Biochemist: A protein surface that mixes oily side chains with charged and polar ones poses a problem: a binder has to cover the oily parts without stranding polar groups away from water. Our target is a nucleotide-binding universal stress protein of the UspA family, from Thalassobacillus.

Its sequence is: MVKKYVVPVDGSEHSLRALDYAAKLARENGNRILLVNVQPLFDTYNTHRVFTNEEIEAQQEKAANEAIALADEHLKSVPVSVETRKMVGKIAPAICEVADEDDIEGVIMGSRGRGALRGAILGSISYSVLHSAKVPVTIVP

The starting minibinder is: GEWRVTLPQGGSAVVREDAAAHQFHIRLENPEGEEPPEIADYDPDDPLDPLETAEFALRIYLAR

Structure prediction before any mutation:
Amino acid sequence: MVKKYVVPVDGSEHSLRALDYAAKLARENGNRILLVNVQPLFDTYNTHRVFTNEEIEAQQEKAANEAIALADEHLKSVPVSVETRKMVGKIAPAICEVADEDDIEGVIMGSRGRGALRGAILGSISYSVLHSAKVPVTIVP
Amino acid sequence: GEWRVTLPQGGSAVVREDAAAHQFHIRLENPEGEEPPEIADYDPDDPLDPLETAEFALRIYLAR
Repeated sequence: MVKKYVVPVDGSEHSLRALDYAAKLARENGNRILLVNVQPLFDTYNTHRVFTNEEIEAQQEKAANEAIALADEHLKSVPVSVETRKMVGKIAPAICEVADEDDIEGVIMGSRGRGALRGAILGSISYSVLHSAKVPVTIVP
Repeated sequence: GEWRVTLPQGGSAVVREDAAAHQFHIRLENPEGEEPPEIADYDPDDPLDPLETAEFALRIYLAR
């Protein structure tokens, strides 16, 4: 049975390097790639005093589409089967939920995302996924 | 600490840690318009990177 690698992408170079590694593995073993983009809820106590729901949703959609377009372009000439999942929610729980589905071989992700704070060795999302996932997690530097 | 987020097309935000409140504060800067209120950000159960939050907010603000 063909299995899938869950590859979270956020448009960062770290996520694209993780995608390259996943594509190499998927080609070698006949697995598929499941691209996952999770846009945050952007749910702070002041958010709705500053921005409308419509503005937040538009930016979530735009950011998701930009990240996926970069990943798709990155894989354009790579002979690997790719499937895409867009989500809005808490990022690490959403990744782990997808990783819990049938036929998931593992999660392959970057060590950091777009905006890691100075001094962090491993991004908070990567750390949380490592803690909670029930499948192997590969962290690509 | 204090950090600055700048987009290539312009615009910036300042992220400041308020350790006593367990929050990050994000101030969007707009040299050509009225400054919006400061955004406070904290979620210990799903900690979004405050710099990523600031960039997200800045992109909405600049799209206005």

What kind of evidence do we have?

Structural biologist: None of these binders has been made or assayed; the structures and binding effects are all predictions. Each round is compared with the parent, meaning the best design so far.

Biochemist: We begin with T53I, in the binder's helix. What happens?

Structural biologist: It scores about level with the parent, so it isn't kept. Thr53 rests against the target's Phe42, and isoleucine does the same. Replacing the hydroxyl with more hydrocarbon brings no evident benefit here.

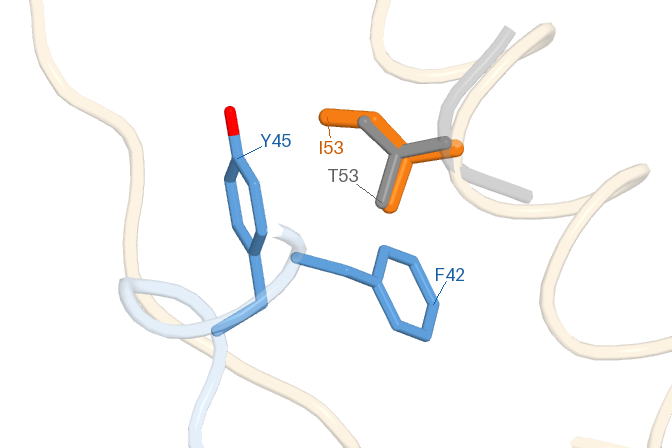
T53I beside target Phe42 and Tyr45, with the old side chain gray, the new one orange and target residues blue. Throughout, dashed lines are the polar contacts of just the one model drawn; only those that persist from model to model count as bonds in the text.

Biochemist: What about D46T, E52R and I60N together?

Structural biologist: They score far below the parent, and the binder can't be placed reliably. In the parent, loop residue Asp46 touches target Lys90 and hydrogen-bonds to the backbone of target Ile91, while Glu52 only grazes the target. Ile60 sits among the target's Phe42, Phe51, Glu55, Ile56 and Gln59. A polar asparagine plausibly suits that spot poorly, but any of the three could be responsible.

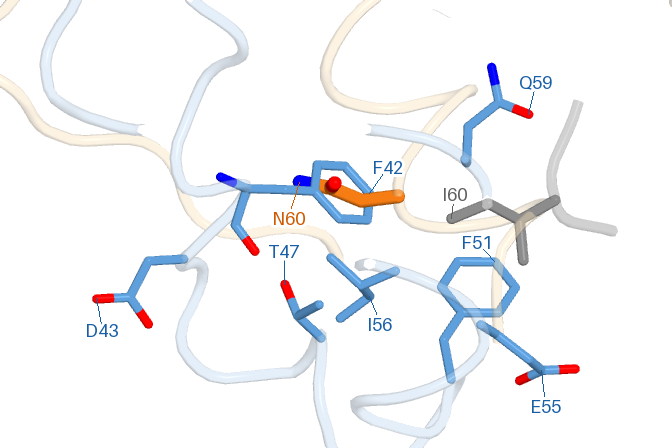
I60N overlaid on the parent's pose, near target Phe42, Phe51 and Ile56.

Biochemist: And F56K with R64D?

Structural biologist: That pair is predicted to weaken binding greatly, leaving no trustworthy pose. The binder's Phe56 lies against target Phe42, Gln59 and Gln60, and its Arg64 forms a salt bridge with target Glu55. Lysine removes the aromatic face, and aspartate would put one negative charge near another. Both may contribute.

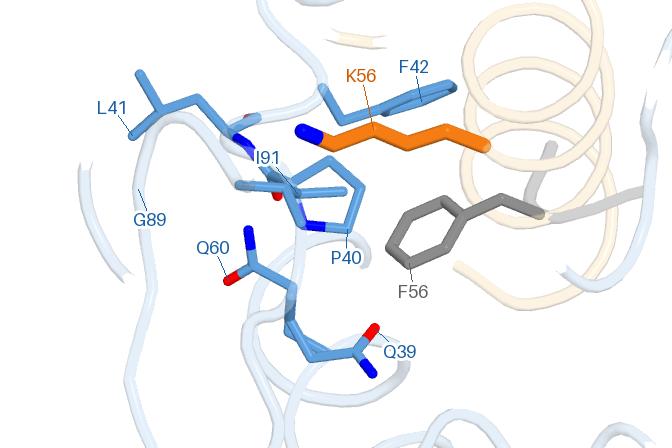
F56K overlaid on the parent's pose, near target Pro40, Phe42 and Gln60.

Biochemist: How does D43E with I60N fare?

Structural biologist: It scores far below the parent, again without a dependable pose. The binder's Asp43 only brushes target Lys90, and glutamate preserves its charge. Suspicion therefore falls on losing the hydrophobic Ile60, as in round two, though I60N isn't isolated.

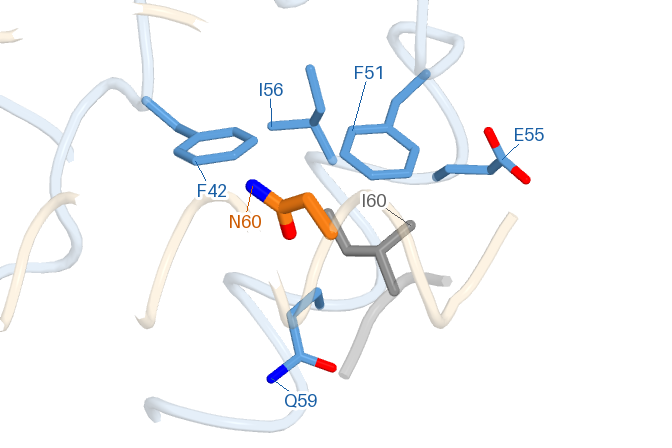
I60N overlaid on the parent's pose, among target Phe51, Glu55, Ile56 and Gln59.

Biochemist: Round five pairs A57F with R64K. What is predicted?

Structural biologist: It is predicted to improve binding, and both substitutions pass into the new parent. Ala57 touches target Phe42 and Phe51; phenylalanine keeps both and reaches target Thr47, perhaps filling the space near those rings better. Lys64 retains arginine's contact with target Phe51 and its salt bridge to Glu55, but gives up a hydrogen bond to the backbone of target Val50. This round can't divide the credit.

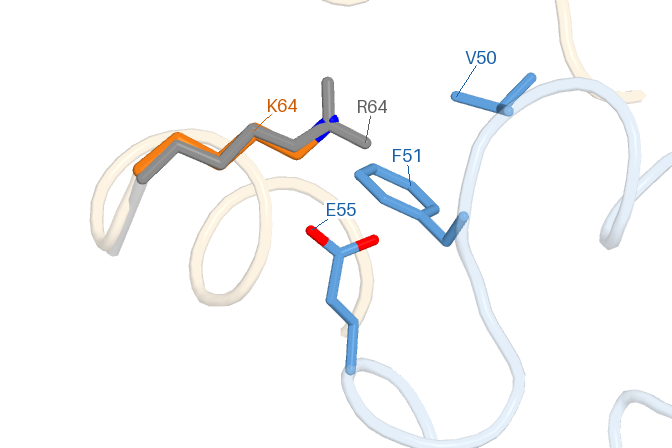
R64K beside target Val50, Phe51 and Glu55.

Biochemist: What do L28F, I39L and D46S do?

Structural biologist: Together they score below the parent. Binder position 28 still touches target Phe51, while position 39 trades that ring for target Asn46 and Thr47. Ser46 holds no lasting contact, whereas aspartate engages target Lys90 and the Ile91 backbone. Losing that loop anchor is one plausible cost.

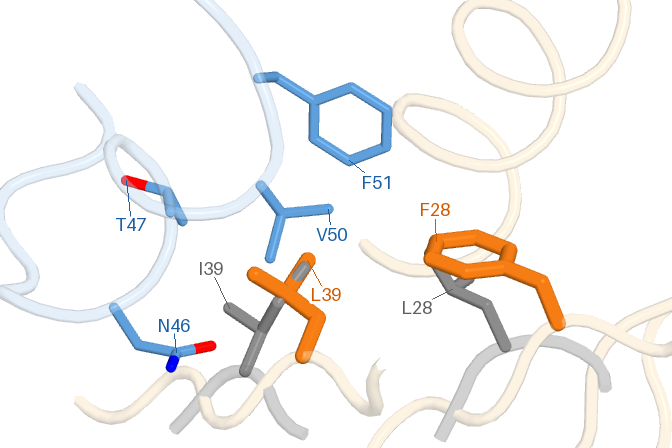
I39L and L28F near target Asn46, Thr47, Val50 and Phe51.

Biochemist: And F56Y alone?

Structural biologist: Predicted binding is essentially unchanged, and the parent stays. Tyrosine keeps the ring against target Phe42, Gln59 and Gln60 and adds a hydrogen bond to target Gln39. That bond may merely repay the cost of taking the hydroxyl out of water.

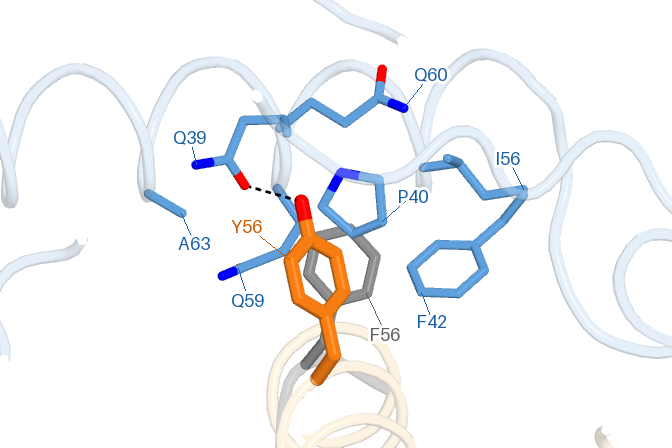
F56Y among target Gln39, Phe42, Gln59 and Gln60.

Biochemist: What follows from K64W?

Structural biologist: It is predicted to impair binding severely, with no reliable placement of the binder. Lys64 offers a flexible hydrocarbon stem to target Phe51 and a positive tip to target Glu55. Tryptophan can't form that salt bridge, and its rigid bulk may also fit badly.

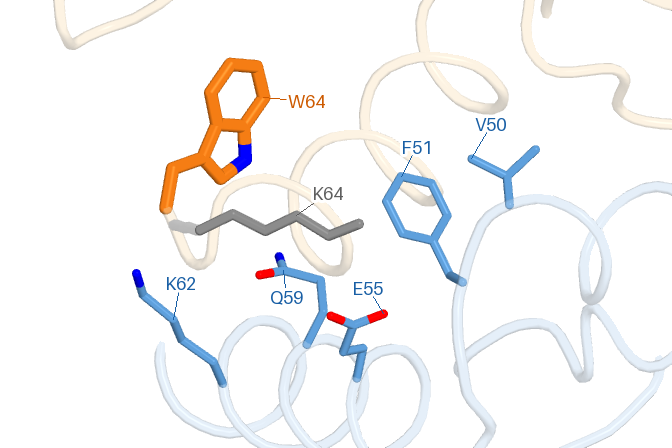
K64W overlaid on the parent's pose, near target Phe51 and Glu55.

Biochemist: Round nine is E52S, in the helix. How does it compare?

Structural biologist: It scores above the parent and is carried forward. Glu52 hydrogen-bonds to the backbone of target Arg114 and Gly115, but it also lies close to the target's negative Asp10. Serine simply touches Arg114. Relief of that repulsion probably outweighs the lost bonds. Elsewhere, the binder's Ala40 gains a backbone hydrogen bond with target Asn46.

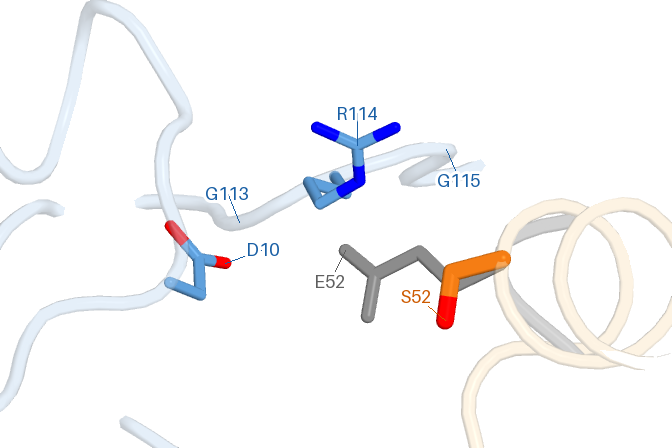
E52S near target Asp10, Gly113, Arg114 and Gly115.

Biochemist: What about E38L, on the binder's fourth strand?

Structural biologist: It scores about the same as the parent and isn't retained. Glu38 has no stable partner, whereas leucine reaches target Val50. However, the binder's Pro36 loses Val50 and its Ile39 loses target Tyr45 and Phe51, so gains and losses may cancel.

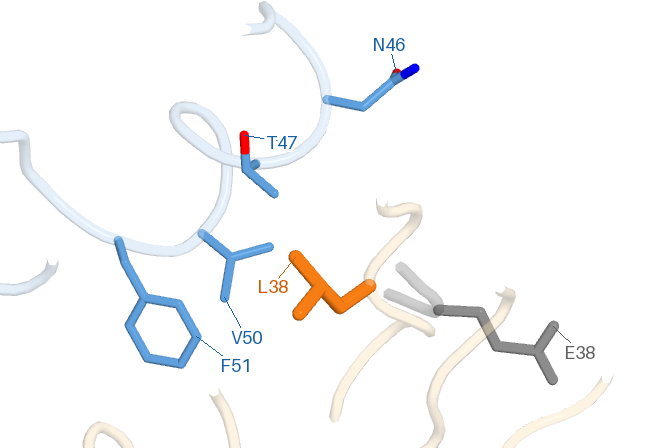
E38L near target Asn46, Val50 and Phe51.

Biochemist: And S52P with F56L?

Structural biologist: These are predicted to weaken binding sharply. The binder shifts, with position 52 leaving target Arg114 for Pro40 and Ile91. Leu56 still touches target Phe42, but the binder's Leu28 and Ile39 come away from target Phe51. Proline restricts the backbone and leucine lacks a flat ring, so either might reseat the helix.

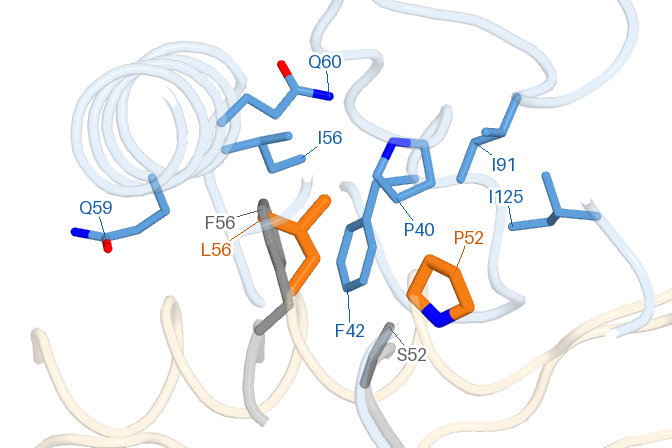
F56L and S52P with target Pro40, Phe42, Gln59 and Ile91.

Biochemist: K64R restores the starting residue. What is the result?

Structural biologist: It scores below the parent. Arginine keeps the contacts with target Phe51 and Glu55 and even regains the hydrogen bond to the Val50 backbone, so local contacts don't explain the drop. The fourth strand does lose contacts with target Tyr45 and Asn46. The result suggests that lysine may contribute to the gain in round five.

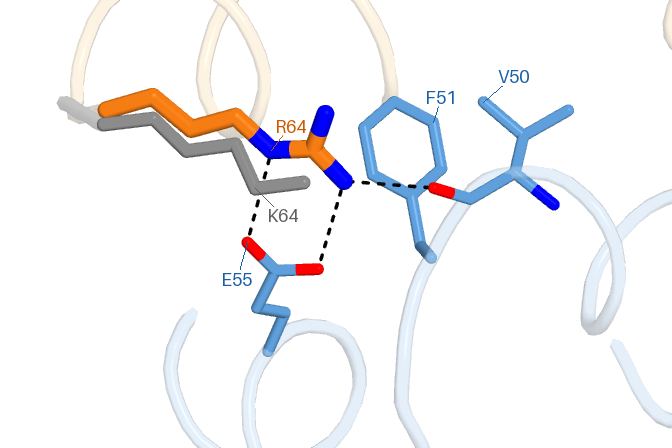
K64R beside target Val50, Phe51 and Glu55.

Biochemist: How do D41E, T53I and I60Y fare together?

Structural biologist: They score far below the parent, and the pose becomes uncertain. The binder's Asp41 hydrogen-bonds to target Thr44, a geometry the longer glutamate might upset. Tyrosine may be too large for Ile60's place between target Phe51, Glu55, Ile56 and Gln59. T53I is neutral on the starting design, making it the least likely cause.

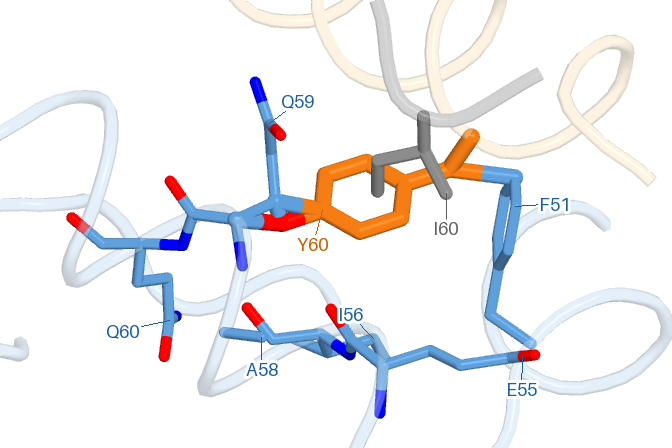
I60Y among target Phe51, Glu55, Ile56 and Gln59.

Biochemist: What about D43S with F56Y?

Structural biologist: The pair is predicted to impair binding greatly. Tyr56 again hydrogen-bonds to target Gln39, while Ser43 loses aspartate's contact with target Thr44, and several fourth-strand contacts disappear. Since F56Y alone is neutral on an earlier parent, I suspect D43S or the combination.

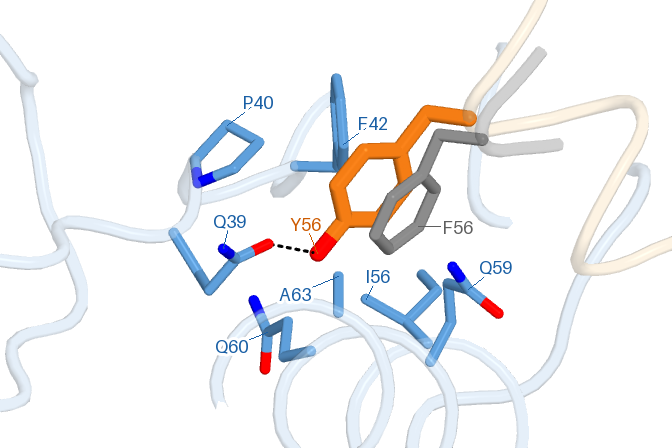
F56Y with target Gln39, Pro40, Phe42 and Gln60.

Biochemist: Round fifteen is P36L. What does it do?

Structural biologist: It scores below the parent. Proline touches target Val50, and leucine adds target Phe51. Farther along the strand, though, the binder's Ile39 and Asp41 lose target Tyr45, and Ala40 loses its backbone bond to target Asn46. The local gain may come at the expense of the strand's fit.

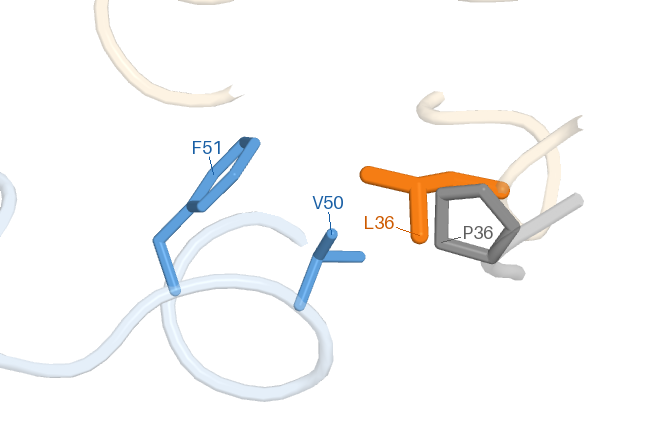
P36L beside target Val50 and Phe51.

Biochemist: And P36L, E38L and A40V in combination?

Structural biologist: They are predicted to strengthen binding greatly, and all three enter the parent. Both leucines lie against target Val50 and Phe51, where Pro36 reaches only Val50 and Glu38 has no lasting contact. Val40 meets target Phe42, in place of alanine's backbone bond to Asn46, and the binder's Asp41 now hydrogen-bonds to that asparagine. On the same parent, P36L alone scores lower and E38L alone is neutral. Either valine supplies the gain or the three cooperate as a hydrophobic strip, since alternate residues of a strand point the same way.

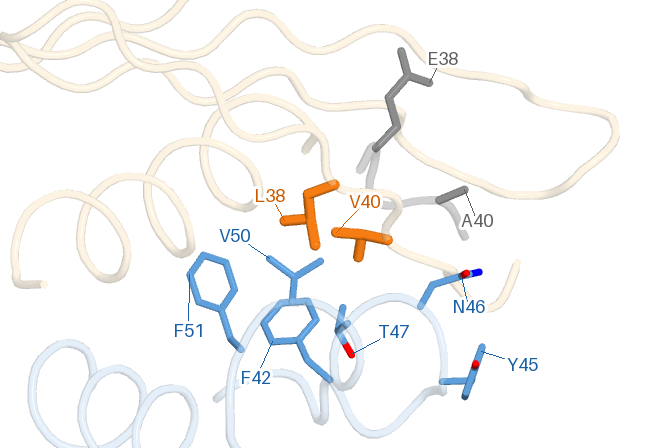
E38L and A40V near target Phe42, Asn46, Val50 and Phe51.

Biochemist: What happens with V40I, F56L and I60V?

Structural biologist: The variant scores far below the parent. Ile40 loses target Phe42, Leu56 and Val60 both lose target Ile56, and the binder moves, pulling its Leu28 and Leu36 off target Phe51. All three replacements are hydrophobic, which suggests that shape matters as well as oiliness.

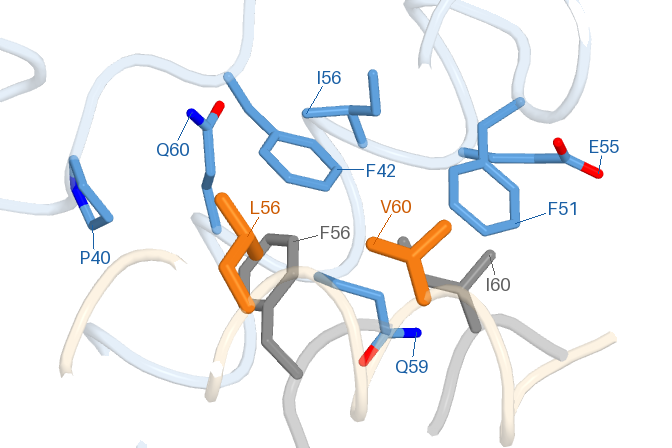
F56L and I60V among target Phe42, Phe51, Ile56 and Gln59.

Biochemist: What about L28F, F56R and F57Q?

Structural biologist: They are predicted to weaken binding drastically, and no credible pose emerges. The binder's Phe56 and Phe57 both contact target Phe42, while its Leu28 and Phe57 contact target Phe51. Swapping the two helix rings for charged and polar groups probably dismantles that cluster, though L28F may contribute.

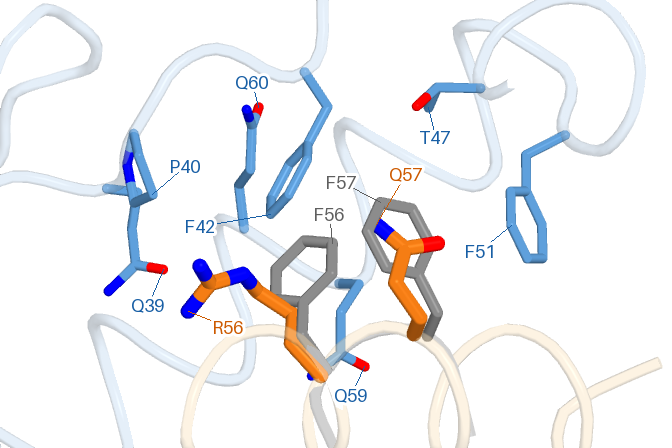
F56R and F57Q near target Phe42, Thr47, Phe51 and Gln59.

Biochemist: And L28M, F57D and K64D?

Structural biologist: That set scores far below the parent, with the binder's placement unresolved. Methionine keeps position 28 hydrophobic, but Asp57 would bring a charge against target Phe42 and Phe51, and Asp64 would turn the attraction to target Glu55 into repulsion. The aspartates are the likelier causes, although neither is isolated.

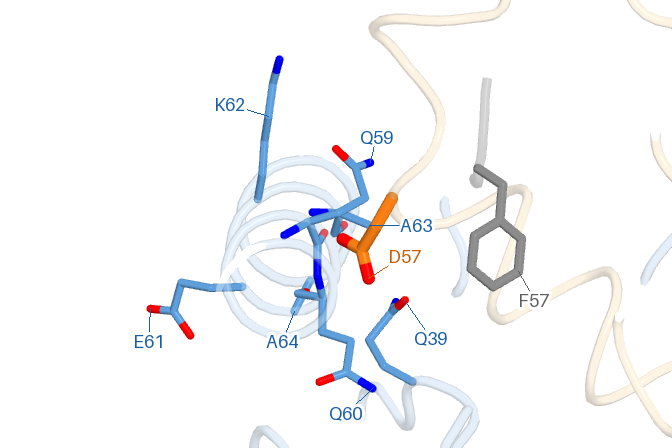
F57D overlaid on the parent's pose, with target Gln39, Gln59, Gln60 and Lys62.

Biochemist: Which design comes out best overall?

Structural biologist: The one from round sixteen, which scores far above the start and has a confidently predicted interface. It carries P36L, E38L, A40V, E52S, A57F and R64K.

Its sequence is: GEWRVTLPQGGSAVVREDAAAHQFHIRLENPEGEELPLIVDYDPDDPLDPLSTAEFFLRIYLAK

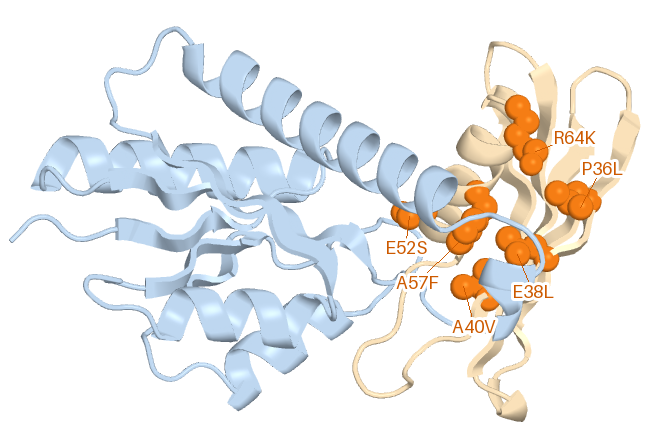
The whole final complex, with the target pale blue, the binder pale orange and side chains that differ from the start as orange spheres.

Biochemist: So what does this target want from a binder?

Structural biologist: The predictions favor a closely fitted hydrophobic cover over the target's Phe42, Val50, Phe51 and Ile56. The binder's helix supplies aromatic rings at 56 and 57 and isoleucine at 60. Its sheet supplies Leu28, along with Leu36, Leu38 and Val40, those three being supported as a set.

Around that core, they favor lysine at binder position 64, facing target Glu55, over arginine or tryptophan, and a small, neutral serine at 52 over a glutamate near target Asp10. The best design also keeps Asp41 for hydrogen bonds to target Thr44 and Asn46, and Asp43 and Asp46 by target Lys90, though the evidence for those comes from combined substitutions.

Combined substitutions likewise argue against charged or strongly polar side chains at binder positions 56, 57 and 60, leucine at 56, resizing Ile60, and an acid at 64. An added contact is no guarantee of better predicted binding, so each one needs weighing against what the rest of the interface gives up.